How do you get a nanobody to settle on a surface crowded with carboxylates? This site on a bacterial manganese transport regulator mixes glutamates and an aspartate with histidines and scattered nonpolar groups, so a binder has to replace the hydrogen bonds it takes from water while fitting around helices and loops.

Target sequence: MTGNKEDYLKIIYELGGESKKVSNKEIAEGLGISPPSVSEMVKKLLKEGYVEYTSYQGVSLTEAGLKEAMKIRKRHLLWEVFLAEKLGYDIEDIHEEAEKLEHITSPKLEEHLDRFLNYPEFCPHGSRIRFKEEEN

Starting nanobody (VHH): QVQLVESGGGLVQAGGSLRLSCGASGTIISSAYIGWYRQASGKQRELVASIMVTGITKYADSVKGRFTISRDNAKNTVYLQMNSLKPEDTAVYYCKAITETFFGIYRYWGQGTQVTVSS

In silico complex, binder last:
Amino acid sequence: MTGNKEDYLKIIYELGGESKKVSNKEIAEGLGISPPSVSEMVKKLLKEGYVEYTSYQGVSLTEAGLKEAMKIRKRHLLWEVFLAEKLGYDIEDIHEEAEKLEHITSPKLEEHLDRFLNYPEFCPHGSRIRFKEEEN
Amino acid sequence: QVQLVESGGGLVQAGGSLRLSCGASGTIISSAYIGWYRQASGKQRELVASIMVTGITKYADSVKGRFTISRDNAKNTVYLQMNSLKPEDTAVYYCKAITETFFGIYRYWGQGTQVTVSS
């Protein structure tokens, strides 16, 4: 999955797309991009089975889409912990760096990173890394 | 929506102590990075002390051993205990909160509280 698609799944999840429909306008505002660009990507995500579209309501994540969103979110937050606590990055810079790293993190690297950090509960900015559904 | 309110500043003699408080609406204090910054007249704002949600703290070298940052989630407040104050500690002290979502990070500043240390 490309990093651009992963960013869409992340934003849809953050907007509540696990349990409700999210409009293309909301997605465009969240990503800071044009509505036509959102429509084009949403069509790709729909075709690939990561989202569902409901007329007049918007899009929501499928089970596959949710799984991908949670995976990328966890990688992002683990990298923030590593950058801040082990490498001493400025708290202002870790988010942008983690955004780049999350898209290239393999399942093997994620597992080793998580273990190395001793399974952290929160990122340095206070986001919870493990929800009940993710803690299994 | 989020408002940070500093208190506890004032005039104190060298060698004295002050405790600054940073309060916020909602639960931001328990779920955010909190930092104390200071700006002396004619200088750039600098980090003094910070506390992560995980409890990890950082201190500027100039205040290590004299200042202690702490978080009280029950009172939704972060404190900066300042002991053995020196005239060089004179500045406006600001509380900053940083939170994160997938959208990015959000930064909130308080309005500042003046600390003046007389010799």

All structures here were modelled, and effects on binding were predicted from those interfaces rather than measured. Residues are numbered sequentially along each chain, not by an antibody scheme, and "the parent" means the best design at the time of each step.

Step 1, M52S+T101G+I105L, was predicted to diminish binding. It shortened a side chain in the binder's CDR2, removed one from CDR3 and changed the branching of another in that loop. Neither the starting design nor the variant had a reliable placement on the target, so no contacts could explain the loss. The starting design remained the parent.

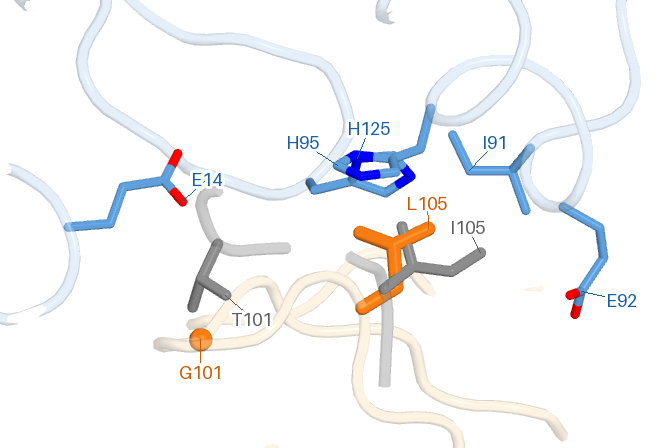
I105L and T101G with target E14, I91, E92, H95 and H125; close-ups show old side chains in gray, new ones in orange and target residues in blue. In every panel, a dashed line is a polar contact in that particular model; some don't hold up in repeat predictions, and the text doesn't count them.

In step 2, Y33G+S50D was predicted to boost binding and became the parent. The nanobody now took up a defined position. G33 in CDR1 lay lightly against target I91, P124 and H125, while D50 in CDR2 rested on target I91 and hydrogen bonded to its backbone, despite the like charge of target D90 nearby. Removing the tyrosine ring may have let the surfaces approach, but the two mutations were not tested separately.

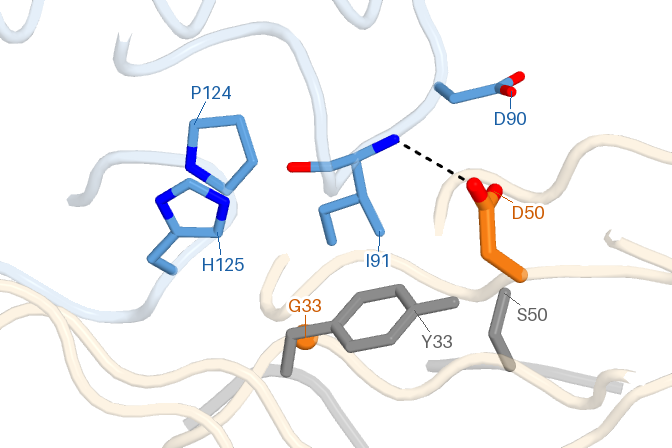
Y33G and S50D beside target D90, I91, P124 and H125.

D50A+F102Y, in step 3, diminished predicted binding and was dropped. The variant had no dependable docking geometry. Alanine lacked the polar side chain that D50 had held against target I91, and tyrosine added a hydroxyl to a CDR3 ring that had leaned on target Y13. Either could have unsettled the complex.

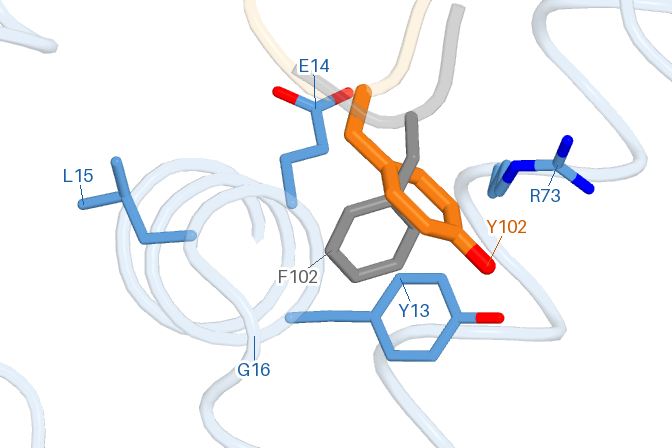
F102Y with target Y13, E14, L15 and R73.

Step 4 tried G33V+F103D, which was predicted to diminish binding sharply. Again the binder found no clear placement, and the parent stayed. Valine plausibly crowded the spot where G33 approached target I91, P124 and H125. In CDR3, F103 had lain against target E14 and L15, so aspartate would have exchanged a nonpolar contact for a negative charge near a glutamate.

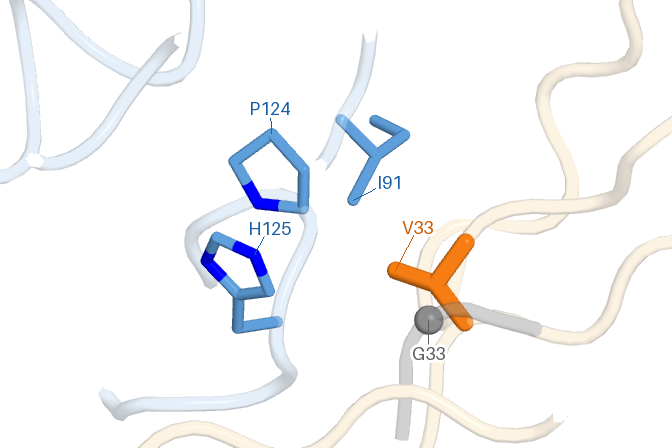
G33V facing target I91, P124 and H125.

With M52T+F102N, step 5 gave a large predicted boost and a new parent. Binder M52 had touched target A84, E85 and P124, whereas the shorter T52 kept only P124. At binder position 102, a ring contact with target Y13 gave way to a hydrogen bond with target R73, whose guanidinium is a natural partner for an amide oxygen. Binder F103 also eased away from target E14. The interface thus improved while shedding some packing, perhaps through a better fit, though neither mutation could be credited alone.

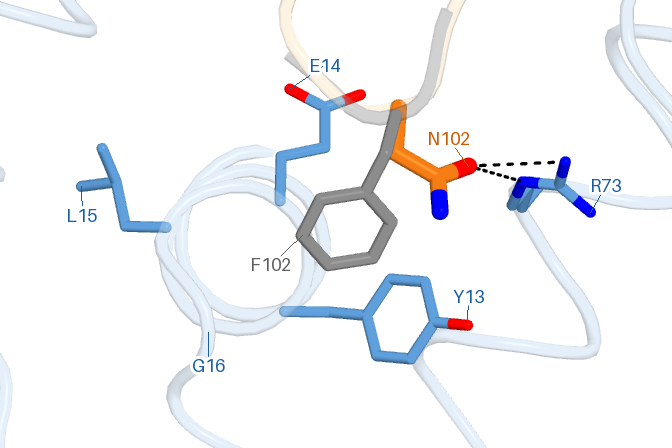
F102N among target Y13, E14, L15 and R73.

Step 6 restored two starting residues through G33Y+N102F, and predicted binding was greatly diminished. The complex lost its defined arrangement, so the pair was discarded. Phenylalanine could not supply the side-chain hydrogen bond that N102 had made to target R73. As in step 4, enlarging binder position 33 accompanied the loss of a clear placement, suggesting there was little room there.

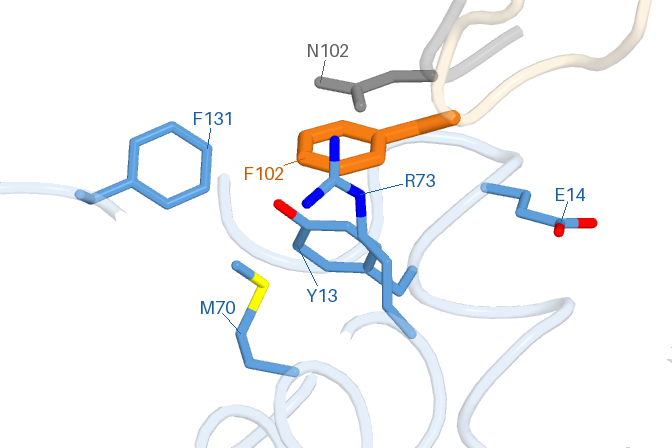
N102F with target Y13, E14, M70, R73 and F131.

I98M+F103Y left predicted binding essentially unchanged in step 7 and was not kept. In CDR3, M98 covered target I91, E92 and H125 just as isoleucine had, and Y103 only grazed target E14, like the phenylalanine before it. Binder E100 gained a backbone hydrogen bond to target S127 and binder I105 met target H125, without any net benefit. Both replacements apparently did much the same job as the originals.

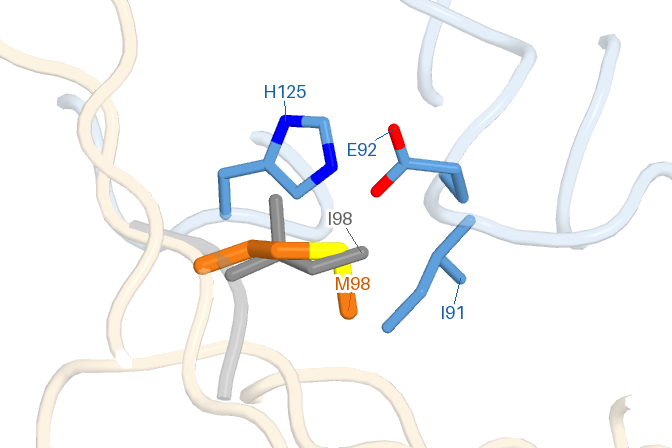
I98M against target I91, E92 and H125.

Step 8 combined T52D+I56F+E100M and was predicted to diminish binding severely, leaving the parent in place. With no trustworthy model of the variant's complex, only the old contacts offered clues. Binder E100 had hydrogen bonded to target H76, H95 and H125, a role methionine is poorly equipped for. In CDR2, D52 put a charge where threonine had rested on target P124, and F56 added bulk by target E85. The blame could not be divided among them.

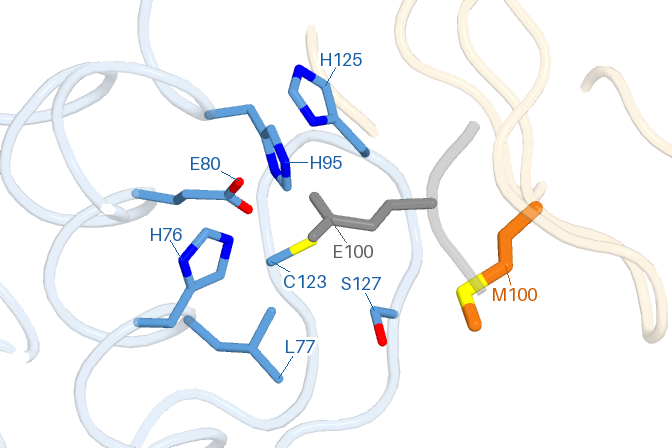
E100M, with the variant laid onto the parent's pose, near target H76, E80, H95, H125 and S127.

For step 9, I56F+F103V+G104S was predicted to boost binding, and all three were carried forward. F56 lay on target E85 as isoleucine had, which also showed that it could be accommodated. In CDR3, V103 reached target K10 where F103 had merely brushed target E14, and S104 made a glancing contact with E14 that glycine had lacked. The unmutated binder residues T101 and N102 both gained hydrogen bonds to E14, with N102 also packing against it. The benefit may therefore have come from reseating the loop so that existing polar groups found a partner.

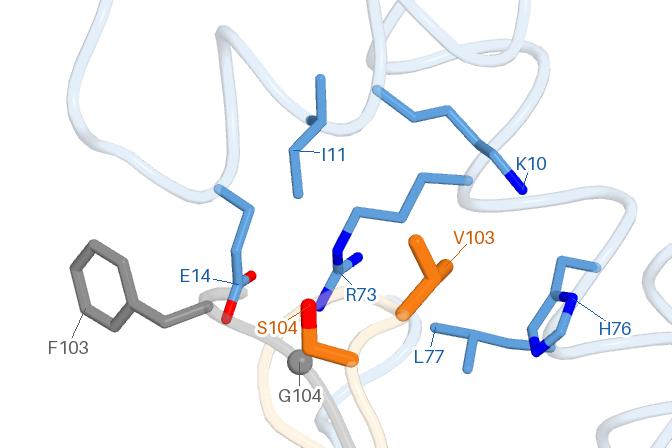
F103V and G104S, with the old binder laid onto the new pose, near target K10, I11, E14, R73 and H76.

Step 10, V53G+V103N, diminished predicted binding and was set aside. In CDR2, G53 preserved the main-chain hydrogen bond with target P124 but gave up valine's packing on target P124, H125 and G126. N103 still touched target K10 and added H76, yet binder T101 and N102 lost their hydrogen bonds to target E14, and N102 lost its bond to R73. New backbone bonds from binder S31 and E100 to target G126 and S127, respectively, apparently did not compensate.

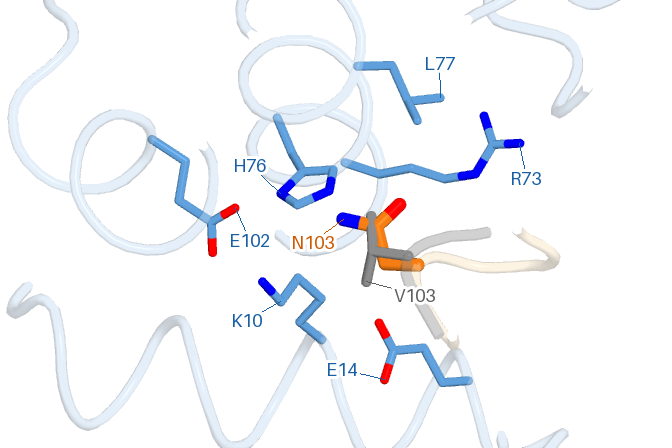
V103N with target K10, E14, R73, H76 and L77.

Predicted binding was also diminished by E100G+R107G in step 11, so the parent stood. G100 made a backbone hydrogen bond to target S127 but lost glutamate's bonds to the target histidines. G107 lost the salt bridge that arginine had formed from CDR3 to target E92, and binder N102 drew away from target Y13 and E14. Gains elsewhere, including a hydrogen bond from binder Y37 to target E92, were evidently too little. The extra glycines may also have loosened the loop.

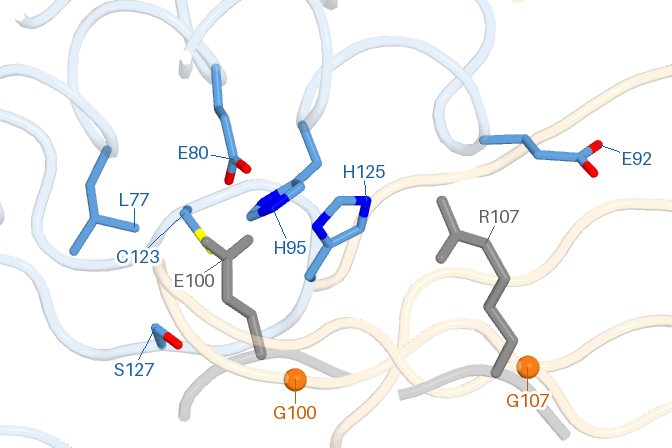
E100G and R107G with target E80, E92, H95, H125 and S127.

Step 12 introduced E100Q+S104R, which made no appreciable difference to predicted binding and was not adopted. Q100 retained hydrogen bonds to target H76 and H125, including the main-chain one. It lost the bond to target H95 but also removed a negative charge near target E80, plausibly an even trade. R104 lay against target E14 without forming a salt bridge, while binder N102 stopped packing there.

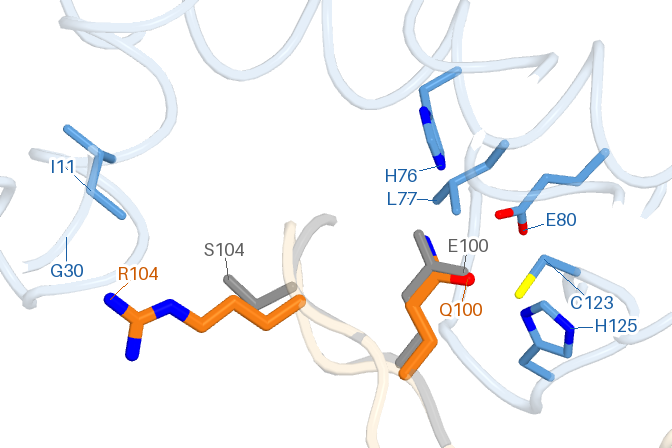
E100Q and S104R with target I11, H76, E80, C123 and H125.

F56L+E100S+N102W came out about level with the parent in predicted binding at step 13, and the parent was retained. L56 touched target A84 as well as E85. S100 kept only packing on target H125, a residue that binder I98 no longer covered. W102 gave up the hydrogen bonds to target E14 and R73 but spread across target K10, Y13, I72, R73 and H76, with a backbone hydrogen bond to H76. That broad indole contact may have offset the polar losses, and it showed that an aromatic residue could fit at 102.

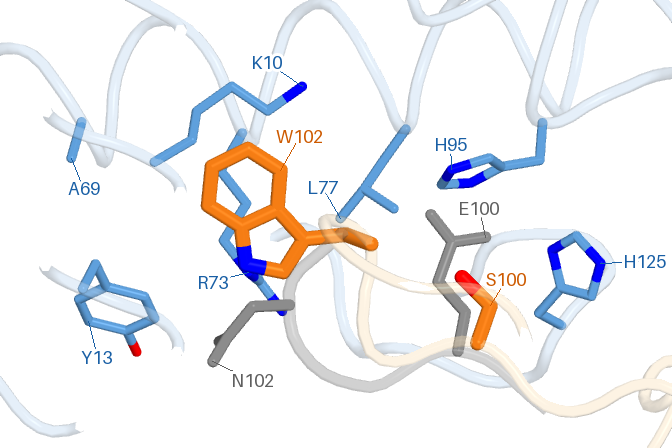
N102W and E100S with target K10, Y13, R73, H95 and H125.

In step 14, A32L+I105L was predicted to diminish binding steeply and was rejected. A32 in CDR1 had skimmed target P124 and H125, and the larger leucine only skimmed H125. L105 lost isoleucine's contact with target H95. The damage also extended to binder K96's salt bridge with target E92, E100's main-chain bond with target H125 and T101's bond with target E14. Binder Y37 and T52 picked up contacts with target E92 and I91, respectively, so the altered shapes may have shifted the binder on the site.

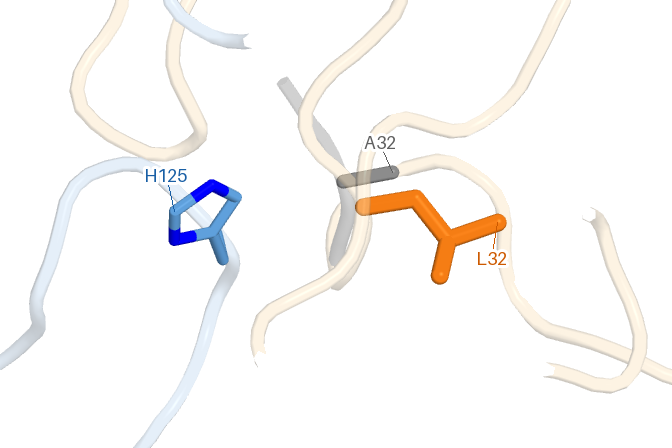
A32L next to target H125.

Step 15, S31N+I51V+T54N, neither boosted nor diminished predicted binding noticeably and was not kept. N31 in CDR1 stayed at the fringe of target H125 and G126, as V51 in CDR2 did at target I91. Where T54 had hardly reached target E85, N54 hydrogen bonded to it and to the backbone of target F122. Those bonds may have done little more than replace bonds to water.

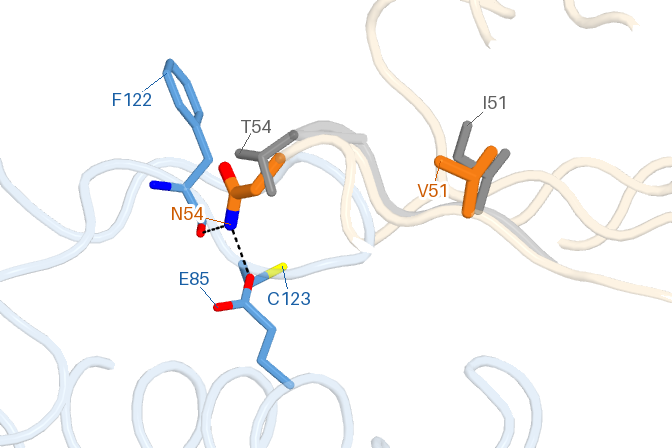
T54N and I51V with target E85, F122 and C123.

The best design overall was the one from step 9, carrying Y33G+S50D+M52T+I56F+F102N+F103V+G104S. It had a confidently modelled interface and was predicted to bind far better than the start.

Final sequence: QVQLVESGGGLVQAGGSLRLSCGASGTIISSAGIGWYRQASGKQRELVADITVTGFTKYADSVKGRFTISRDNAKNTVYLQMNSLKPEDTAVYYCKAITETNVSIYRYWGQGTQVTVSS

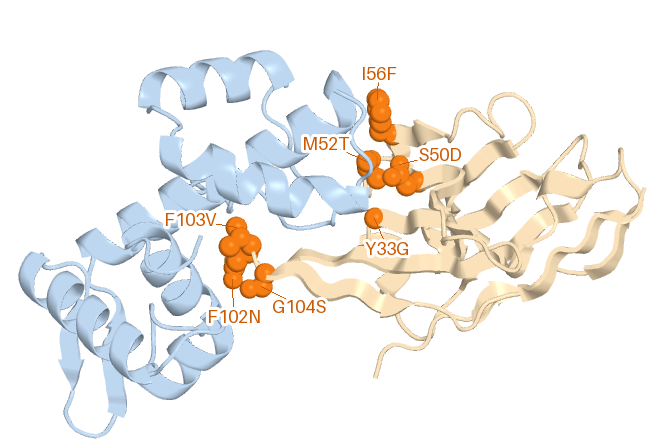
The whole final complex, with the target in pale blue, the binder in pale orange and side chains that differ from the start as orange spheres.

For this target, the predictions favored a close fit around target I91, P124 and H125. On the binder, that meant small residues at 32 and 33, D50 against I91, compact T52 and V53 on P124, and isoleucine or methionine at 98, with main-chain hydrogen bonds from positions 53 and 100. Binder K58 paired with target D90 and binder K96 and R107 with target E92, while nonpolar L47, F56 and I105 lay on target D90, E85 and H95, respectively.

In CDR3, they favored glutamate or glutamine at 100 for the target histidines, T101 and N102 for target E14, N102 also for R73, and V103 against target K10. Tryptophan at 102 was a comparable option alongside S100 and L56. The changes to avoid, each seen only in combination with others, were bulk at binder 32 or 33, aspartate at 52 or 103, leucine at 105, and cutting back the side chains at 50, 53, 100 or 107 to alanine or glycine.